Designing a nanobody against NATD1

The target was the protein NATD1 from Pristionchus, or possibly one domain of it. The site comprised strand residues, several of them aromatic, neighboring loops rich in glycine, and helical residues including a tyrosine and a lysine.

Target sequence: MSVAARVEHIRKSMQFVIKLGGSIPDAHLAYKPVAGNEKVLDFYHTFVPKEAGGKGLAKVLVEAGFKYAGDEGLKVRPTCSYIAKFVEKGATPEQIKVVEDSFKPKL

Starting nanobody (VHH): QVQLQESGGGLVQAGGSLRLSCAASGSIFSIDEMGWYRQAPGKEREFVATIYSGGITKYADSVKGRFTISRDNAKNTVYLQMNSLKPEDTAVYYCAVKDFPDFDSGVFNDYWGQGTQVTVSS

A model of the two together, with the target as the first chain:
């Protein structure tokens, strides 16, 4: 049984964040609306501190971001290398539907 | 396993310009961010600029308007155009790929170049 990490969506800084406590830096996913197309979010950076690596936190962050985009009727441009790989190998069909068409995996 | 090779440093008079280059090699699956850091004698290493593969940039306040970061994704190469150089810009400049993910392990790693000296004379 995995324990789901609590993801906070901080709209002011355009980040999804997992607070890890103590002196450990937060894990986060950063996004920005694509210039000229506010309906597409560029998911451009994912960070997990070394102290928390290997615990699936990056996946948790990406899934929270995809859920948000899907719920808001937005598309995701996955320019972050972790998220690009997630789209190729780890994303569900439902998550792939949220990806901007030109960035969807080829069949 | 990312290797970084910097070039373009040197001695320049205040008000002058330099262009730094850094080529990344090794693991070639999408490098999401590449950046520049610098360290002056007796100071901690500080952030200068970074650029993401989609073109988003960030700059330290001290260099905004004077420095421009760019990249060539096909060559995995990042550039730093430094204009209006000041003696305070004197430092060793390091190319970095920070927080690079290994998808399978979930570990995020940093990679650094060996640095290139920039010296700005008054």
């Amino acid at each position: 049984m995995s324990v789901a990490a609590r993801v906070e969506h901080i709209r002011k800084s355009m980040q999804f964040v997992i607070k890890l406590g103590g002196s450990i830096p937060d894990a986060h996913l950063a996004y920005k609306p694509v210039a000229g197309n506010e309906k597409v979010l560029d998911f451009y950076h994912t960070f997990v501190p070394k102290e928390a690596g290997g615990k699936g936190l990056a996946k948790v962050l990406v899934e929270a971001g995809f859920k948000y985009a899907g719920d808001e009727g937005l598309k995701v441009r996955p320019t972050c290398s972790y998220i690009a790989k997630f789209v190729e190998k780890g994303a569900t069909p439902e998550q792939i539907k949220v990806v901007e068409d030109s960035f969807k995996p080829k069949l | 396993q990312v290797q970084l090779q910097e070039s373009g440093g040197g001695l320049v008079q205040a008000g002058g310009s330099l262009r730094l280059s850094c080529a990344a090699s090794g693991s070639i699956f999408s490098i999401d961010e590449m950046g520049w850091y610098r360290q002056a004698p007796g100071k901690e290493r500080e952030f200068v600029a970074t650029i993401y593969s989609g073109g988003i940039t960030k700059y330290a306040d001290s260099v905004k308007g004077r420095f421009t970061i760019s990249r060539d994704n096909a060559k995995n190469t990042v550039y730093l155009q430094m204009n209006s150089l000041k003696p305070e810009d004197t430092a060793v400049y390091y190319c970095a790929v920070k927080d690079f993910p290994d998808f399978d392990s979930g570990v995020f790693n940093d990679y650094w170049g060996q640095g290139t000296q920039v010296t700005v004379s008054s």

Every structure here was modeled and every binding outcome predicted from those models, with nothing measured. Numbering runs sequentially along each chain, not by an antibody scheme.

At the start, the binder's CDR1 reached target H45, C80, S81 and K85, while CDR2 met target K32, Y44, H45 and T79. In CDR3, D99 and P101 touched the site, F103 lay against the helix bearing target Y82, K85, F86 and K89, and F108 sat among target T46, F47, V48, A58 and Y82.

The first variant combined K98->Y and S105->G in CDR3, and predicted binding was improved. K98 had held no steady contact, whereas the tyrosine rested against target H45 and F47 and hydrogen-bonded to the V48 backbone. S105 had only grazed target G54, but the glycine made a backbone-to-backbone hydrogen bond with it. Binder D32 also took over from E33 in hydrogen-bonding to target H45. Aromatic packing and a closer backbone approach may both have helped, and the variant became the current lead.

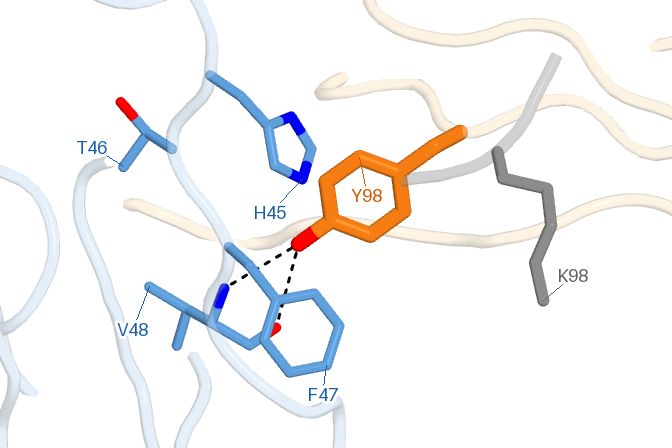
K98->Y beside target H45, T46, F47 and V48, with the old side chain gray, the new one orange and target residues blue. Each close-up shows one of several predicted models, with close polar atoms joined by dashes; the text follows the consensus of the predictions, so the two can differ.

With D32->N in CDR1 and F108->L in CDR3, predicted affinity decreased sharply. The aspartate had hydrogen-bonded to target H45 and S81; the neutral asparagine bonded to the Y82 backbone instead. The leucine touched target F47 rather than V48, A58 and Y82, and binder Y98 lost its packing against H45 and F47. The disturbance apparently spread beyond the replaced positions, and the current lead stayed.

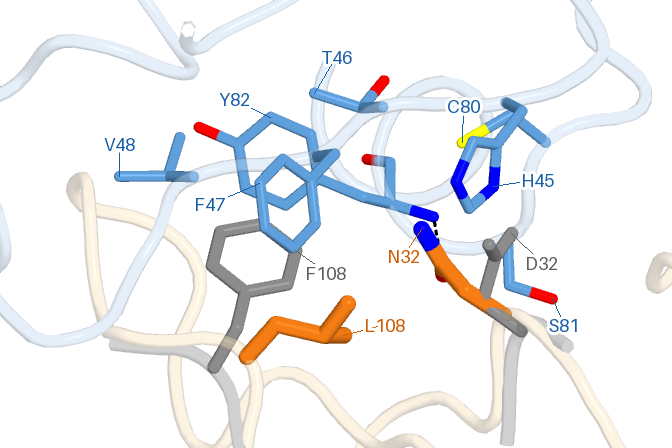
D32->N and F108->L with target H45, F47, V48, S81 and Y82.

Y98->M with F100->I was computed to be strongly unfavorable. Methionine kept target F47 but lost H45 and the hydrogen bond to V48. Binder F100 had spanned target S81, Y82 and K85, of which isoleucine reached only Y82. Both replacements remained hydrophobic, suggesting that hydrophobicity could not substitute for the breadth of a ring. Neither was kept.

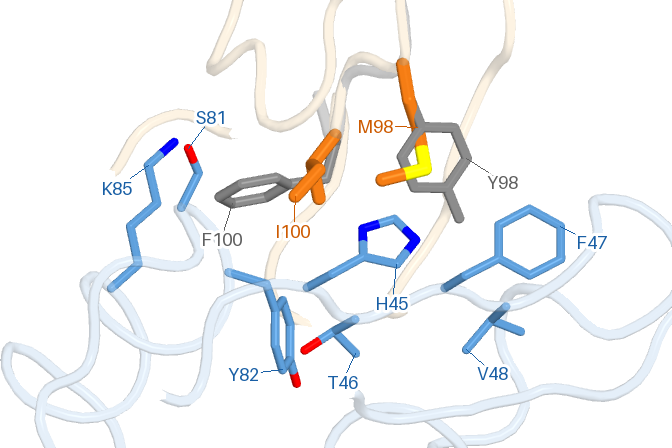
Y98->M and F100->I near target H45, F47, V48, S81, Y82 and K85.

The CDR3 pair P101->I and N109->T was predicted to stabilize the complex. Position 101 had no steady target contact before or after, and position 109 only brushed target K50, so their own contacts did not explain the gain. Elsewhere, binder D99 gained a hydrogen bond to target S81, V107 met G53, and F108 added T46. Removing the proline may have let the loop settle differently. Both replacements entered the current lead.

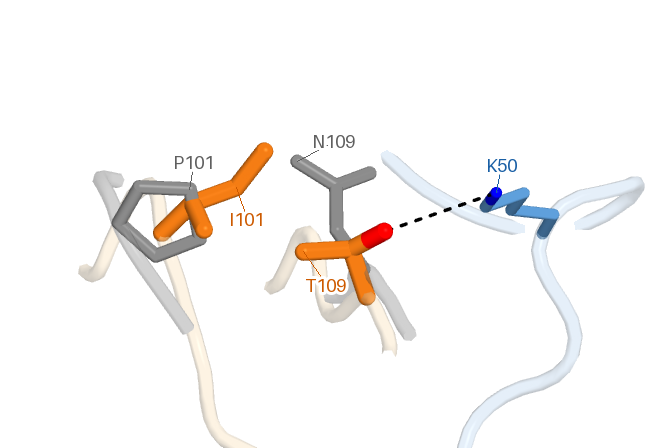
N109->T and P101->I, with target K50 shown.

Next came S30->P in CDR1 and Y52->F in CDR2, and predicted affinity increased. Position 30 went from a backbone hydrogen bond with target S81 to a glancing touch. Phenylalanine lay against target Y44 and H45 just as tyrosine had, so that packing evidently did not need the hydroxyl. No new contact accounted for the gain, though proline may have stiffened CDR1. This variant became the current lead.

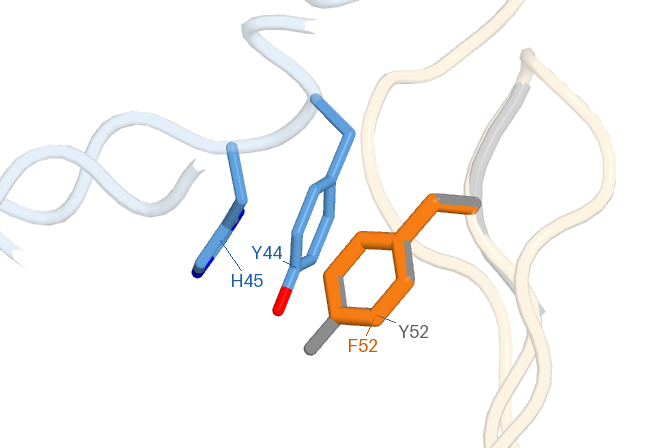
Y52->F against target Y44 and H45.

I56->F in CDR2 and F103->A in CDR3 reduced predicted binding greatly. I56 had leaned on target K32 and Y44, and F103 had covered target Y82, K85 and F86. The variant could not be placed reliably on the target, so its contacts were unknown. Losing the ring over the helix and adding bulk by the strands were both plausible causes. The current lead was retained.

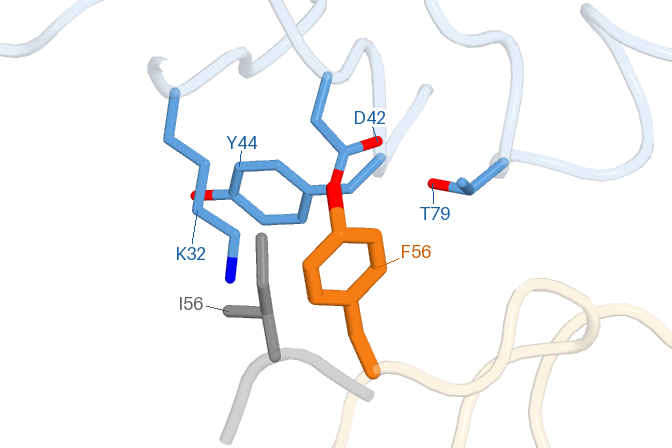
I56->F near target K32, D42, Y44 and T79.

D32->W and D99->H together were predicted to destabilize the complex severely. In the current lead, these aspartates hydrogen-bonded to target H45 and S81, respectively. Again the model found no trustworthy binding arrangement. Bulky rings may have been poor substitutes for compact hydrogen-bond acceptors, and both replacements were dropped.

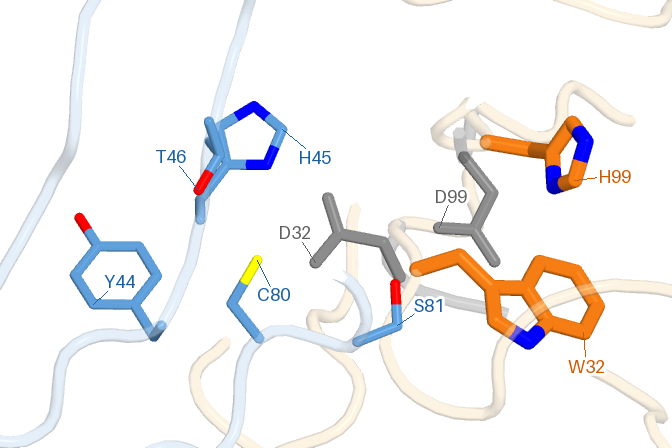
D32->W and D99->H, laid onto the earlier design's pose near target H45, C80 and S81.

For D32->E with F108->Y, the computed outcome was very unfavorable. The longer acid left target H45 for C80 and S81. The tyrosine touched target F47 in place of T46, V48, A58 and Y82, and binder E33 and Y98 both lost their packing against H45. Although charge and aromatic character were preserved, an extra methylene or hydroxyl may have been enough to upset the fit. The current lead stood.

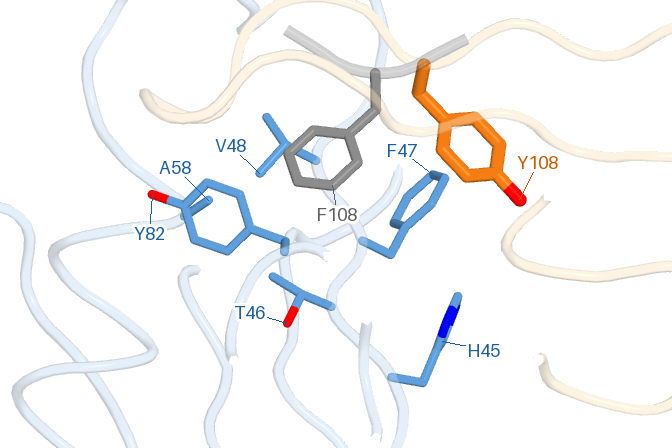
F108->Y among target T46, F47, V48, A58 and Y82.

Another variant joined D32->E to D110->G in CDR3, and predicted affinity fell steeply. D32 had supplied its hydrogen bond to target H45, while D110 had merely skirted target K50. No dependable pose emerged, and the variant was set aside. This repeat cast suspicion on glutamate at 32, although the glycine might also have loosened CDR3.

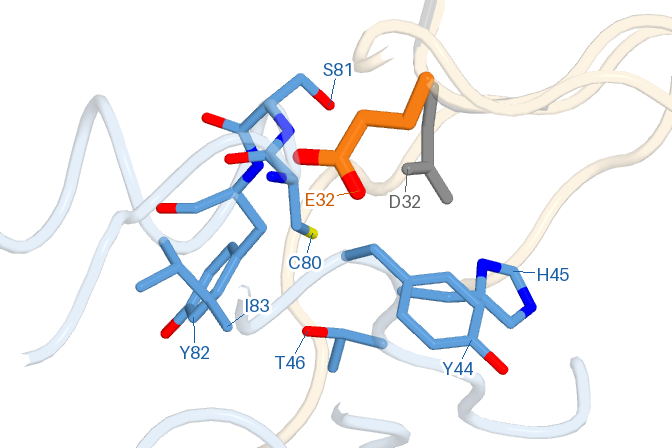
D32->E, laid onto the earlier design's pose near target H45, C80, S81 and Y82.

When I56->Y accompanied F103->V, predicted binding was much reduced. The tyrosine preserved the contacts with target K32 and Y44. Valine still touched target Y82 and K85 and gained a backbone hydrogen bond to Y82, but no longer reached F86. Thinner coverage of the helix was a possible cause, though a cost from the tyrosine could not be excluded. Neither was carried forward.

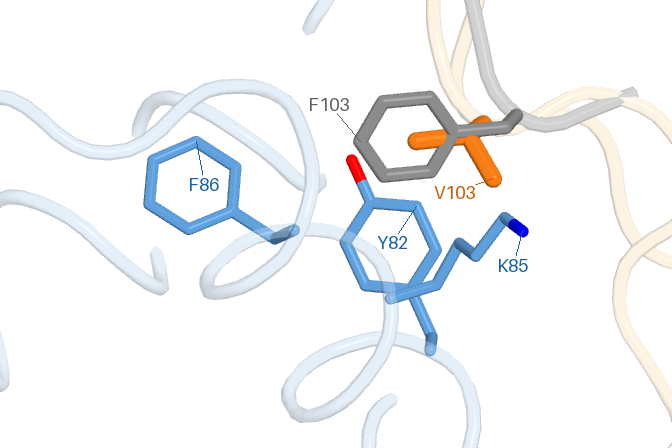
F103->V beside target Y82, K85 and F86.

The replacements Y98->H and F103->L were computed to be highly unfavorable. Histidine retained target F47 but gave up H45 and the V48 backbone bond, perhaps because it was too short. Leucine kept all of the phenylalanine's partners, target Y82, K85 and F86, and added a backbone hydrogen bond to Y82. The visible losses thus lay at 98, although touching the same residues need not mean fitting equally well. The current lead remained.

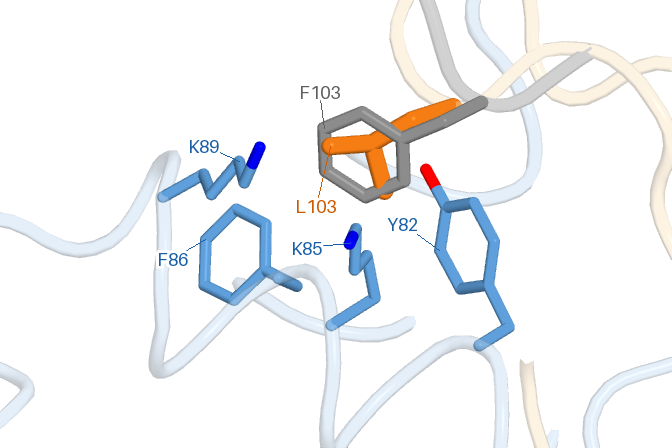
F103->L with target Y82, K85, F86 and K89.

Combining E33->V in CDR1 with I56->Y brought a large decrease in predicted affinity. E33 had rested against target H45, and I56 against target K32 and Y44. The new complex was too uncertain to interpret, and the variant was discarded. Tyrosine at 56 had allowed a pose earlier, which hinted that losing E33 contributed.

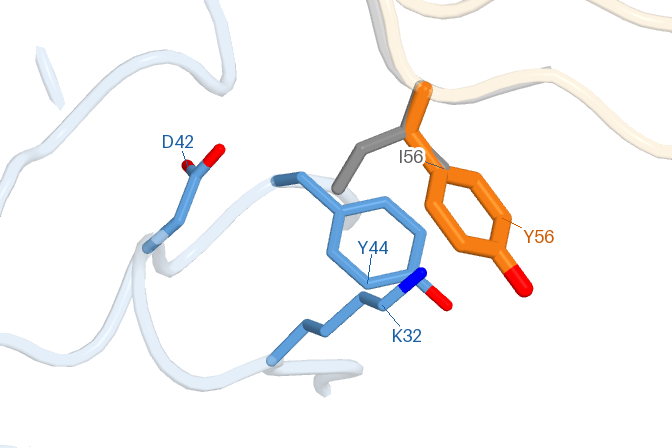
I56->Y, laid onto the earlier design's pose near target K32, D42 and Y44.

With F100->L and V107->N in CDR3, predicted binding was reduced. Leucine held target Y82 but lost S81 and K85, as isoleucine had. Asparagine stayed against target G53 and added a hydrogen bond to the G54 backbone, while binder D99 lost its bond to target S81. The new polar contact apparently did not repay the losses along the helix, and the current lead was kept.

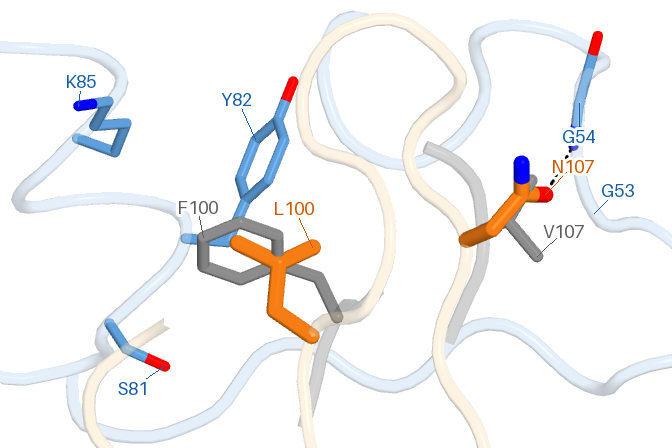
F100->L and V107->N with target G53, G54, S81, Y82 and K85.

Y98->E plus F108->I was predicted to destabilize the complex greatly. Glutamate made only marginal contact with target H45, T46 and F47. Isoleucine, like leucine and tyrosine before it at 108, met target F47 instead of the T46, V48, A58 and Y82 cluster. Binder E33, D99 and F100 lost contacts too, suggesting that the removed rings had helped seat their neighbors. Both replacements were rejected.

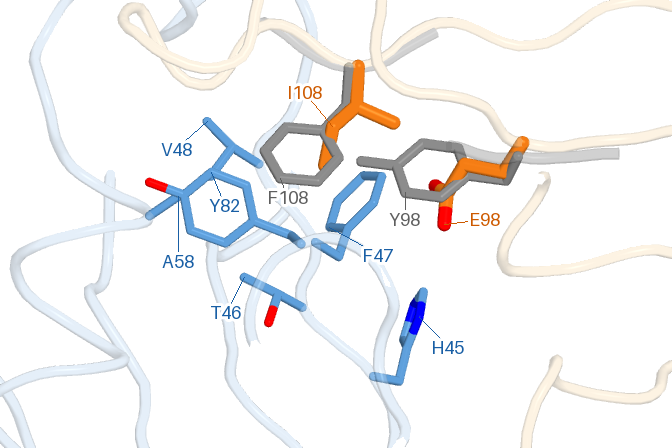
F108->I and Y98->E near target H45, T46, F47, V48, A58 and Y82.

After K58->Y in CDR2 and Y98->T, predicted affinity dropped markedly. Binder K58 had hydrogen-bonded to target Y44, and Y98 had engaged target H45, F47 and V48. Neither new residue kept a steady contact, and the nanobody shifted on the target, possibly because both holds on that stretch vanished together. The current lead did not change.

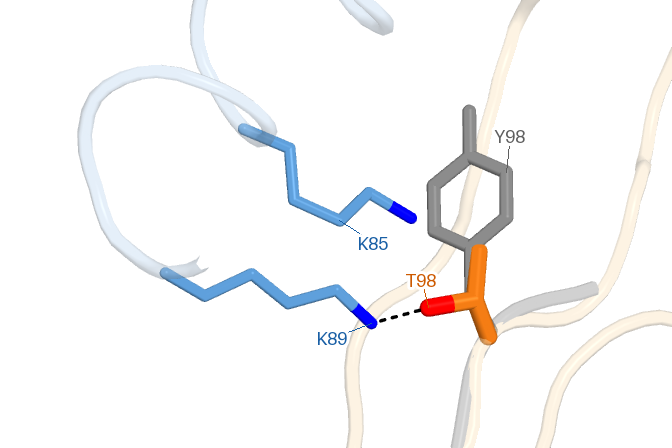
Y98->T, with the old binder laid onto the new pose and target K85 and K89 shown.

F100->T with T109->E was computed to be unfavorable. The small, polar threonine scarcely reached target Y82, where the ring had covered S81, Y82 and K85. Glutamate at 109 turned a faint touch on target K50 into packing and a salt bridge, but binder D99 lost its bond to target S81. An exposed salt bridge competes with water, which may be why it did not compensate. The variant was not adopted.

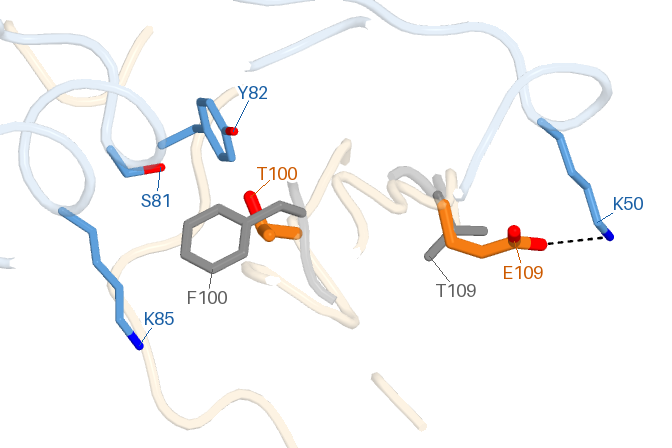
F100->T and T109->E with target K50, S81, Y82 and K85.

Y98->R and F100->E reduced predicted binding substantially. Arginine preserved contact with target F47 and the V48 backbone bond, but lost H45. Glutamate touched target Y82 and formed a salt bridge with K85, while binder E33, D99 and F108 each lost a contact. Polar interactions seemingly could not stand in for the ring surfaces, and the current lead held.

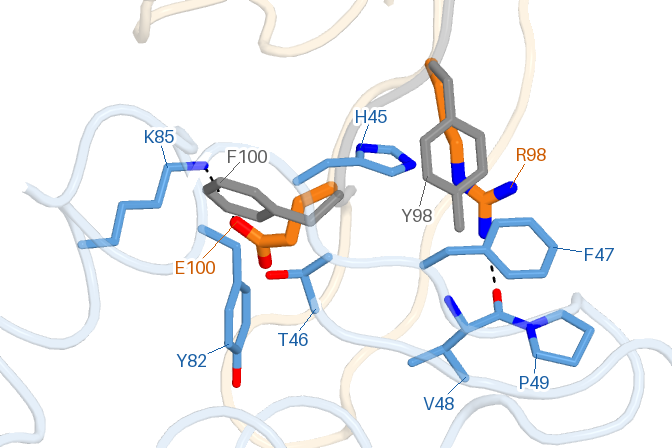
Y98->R and F100->E near target H45, F47, V48, Y82 and K85.

The best design overall carried S30->P, Y52->F, K98->Y, P101->I, S105->G and N109->T. Its predicted binding was greatly improved over the start, and its interface was modeled with confidence.

Final nanobody: QVQLQESGGGLVQAGGSLRLSCAASGSIFPIDEMGWYRQAPGKEREFVATIFSGGITKYADSVKGRFTISRDNAKNTVYLQMNSLKPEDTAVYYCAVYDFIDFDGGVFTDYWGQGTQVTVSS

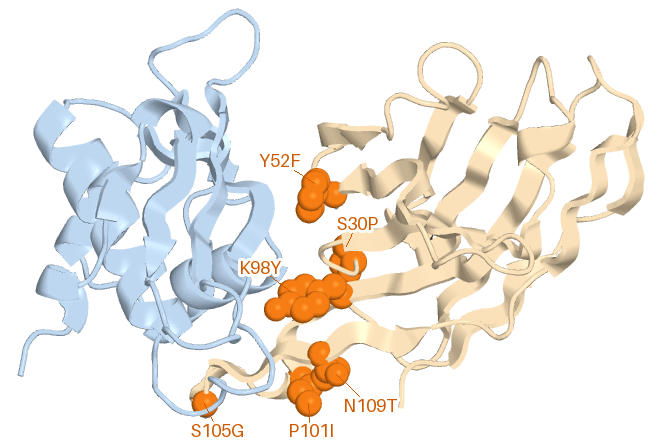
The whole final complex, with the target pale blue, the binder pale orange and side chains that differ from the start as orange spheres.

Because replacements always came in pairs, the preferences at individual positions remain inferences. The predictions favor an aromatic CDR3: tyrosine at 98 to span target H45 and F47 and bond to the V48 backbone, and phenylalanines at 100 and 103 to cover the helix around target Y82 and K85. They also favor phenylalanine at 108, without an added hydroxyl, among target T46, V48, A58 and Y82.

Around those rings, the favored design has short acids at 32 and 99 for target H45 and S81, E33 beside H45, and S53 bonded to the target T79 backbone. Binder F52, I56 and K58 gather around target Y44, while G105 and V107 lie close to the loop at target G53 and G54. The predictions argue against trading the CDR3 rings for smaller or charged side chains, even to gain a salt bridge, and against changing D32 or putting an aromatic residue at 56.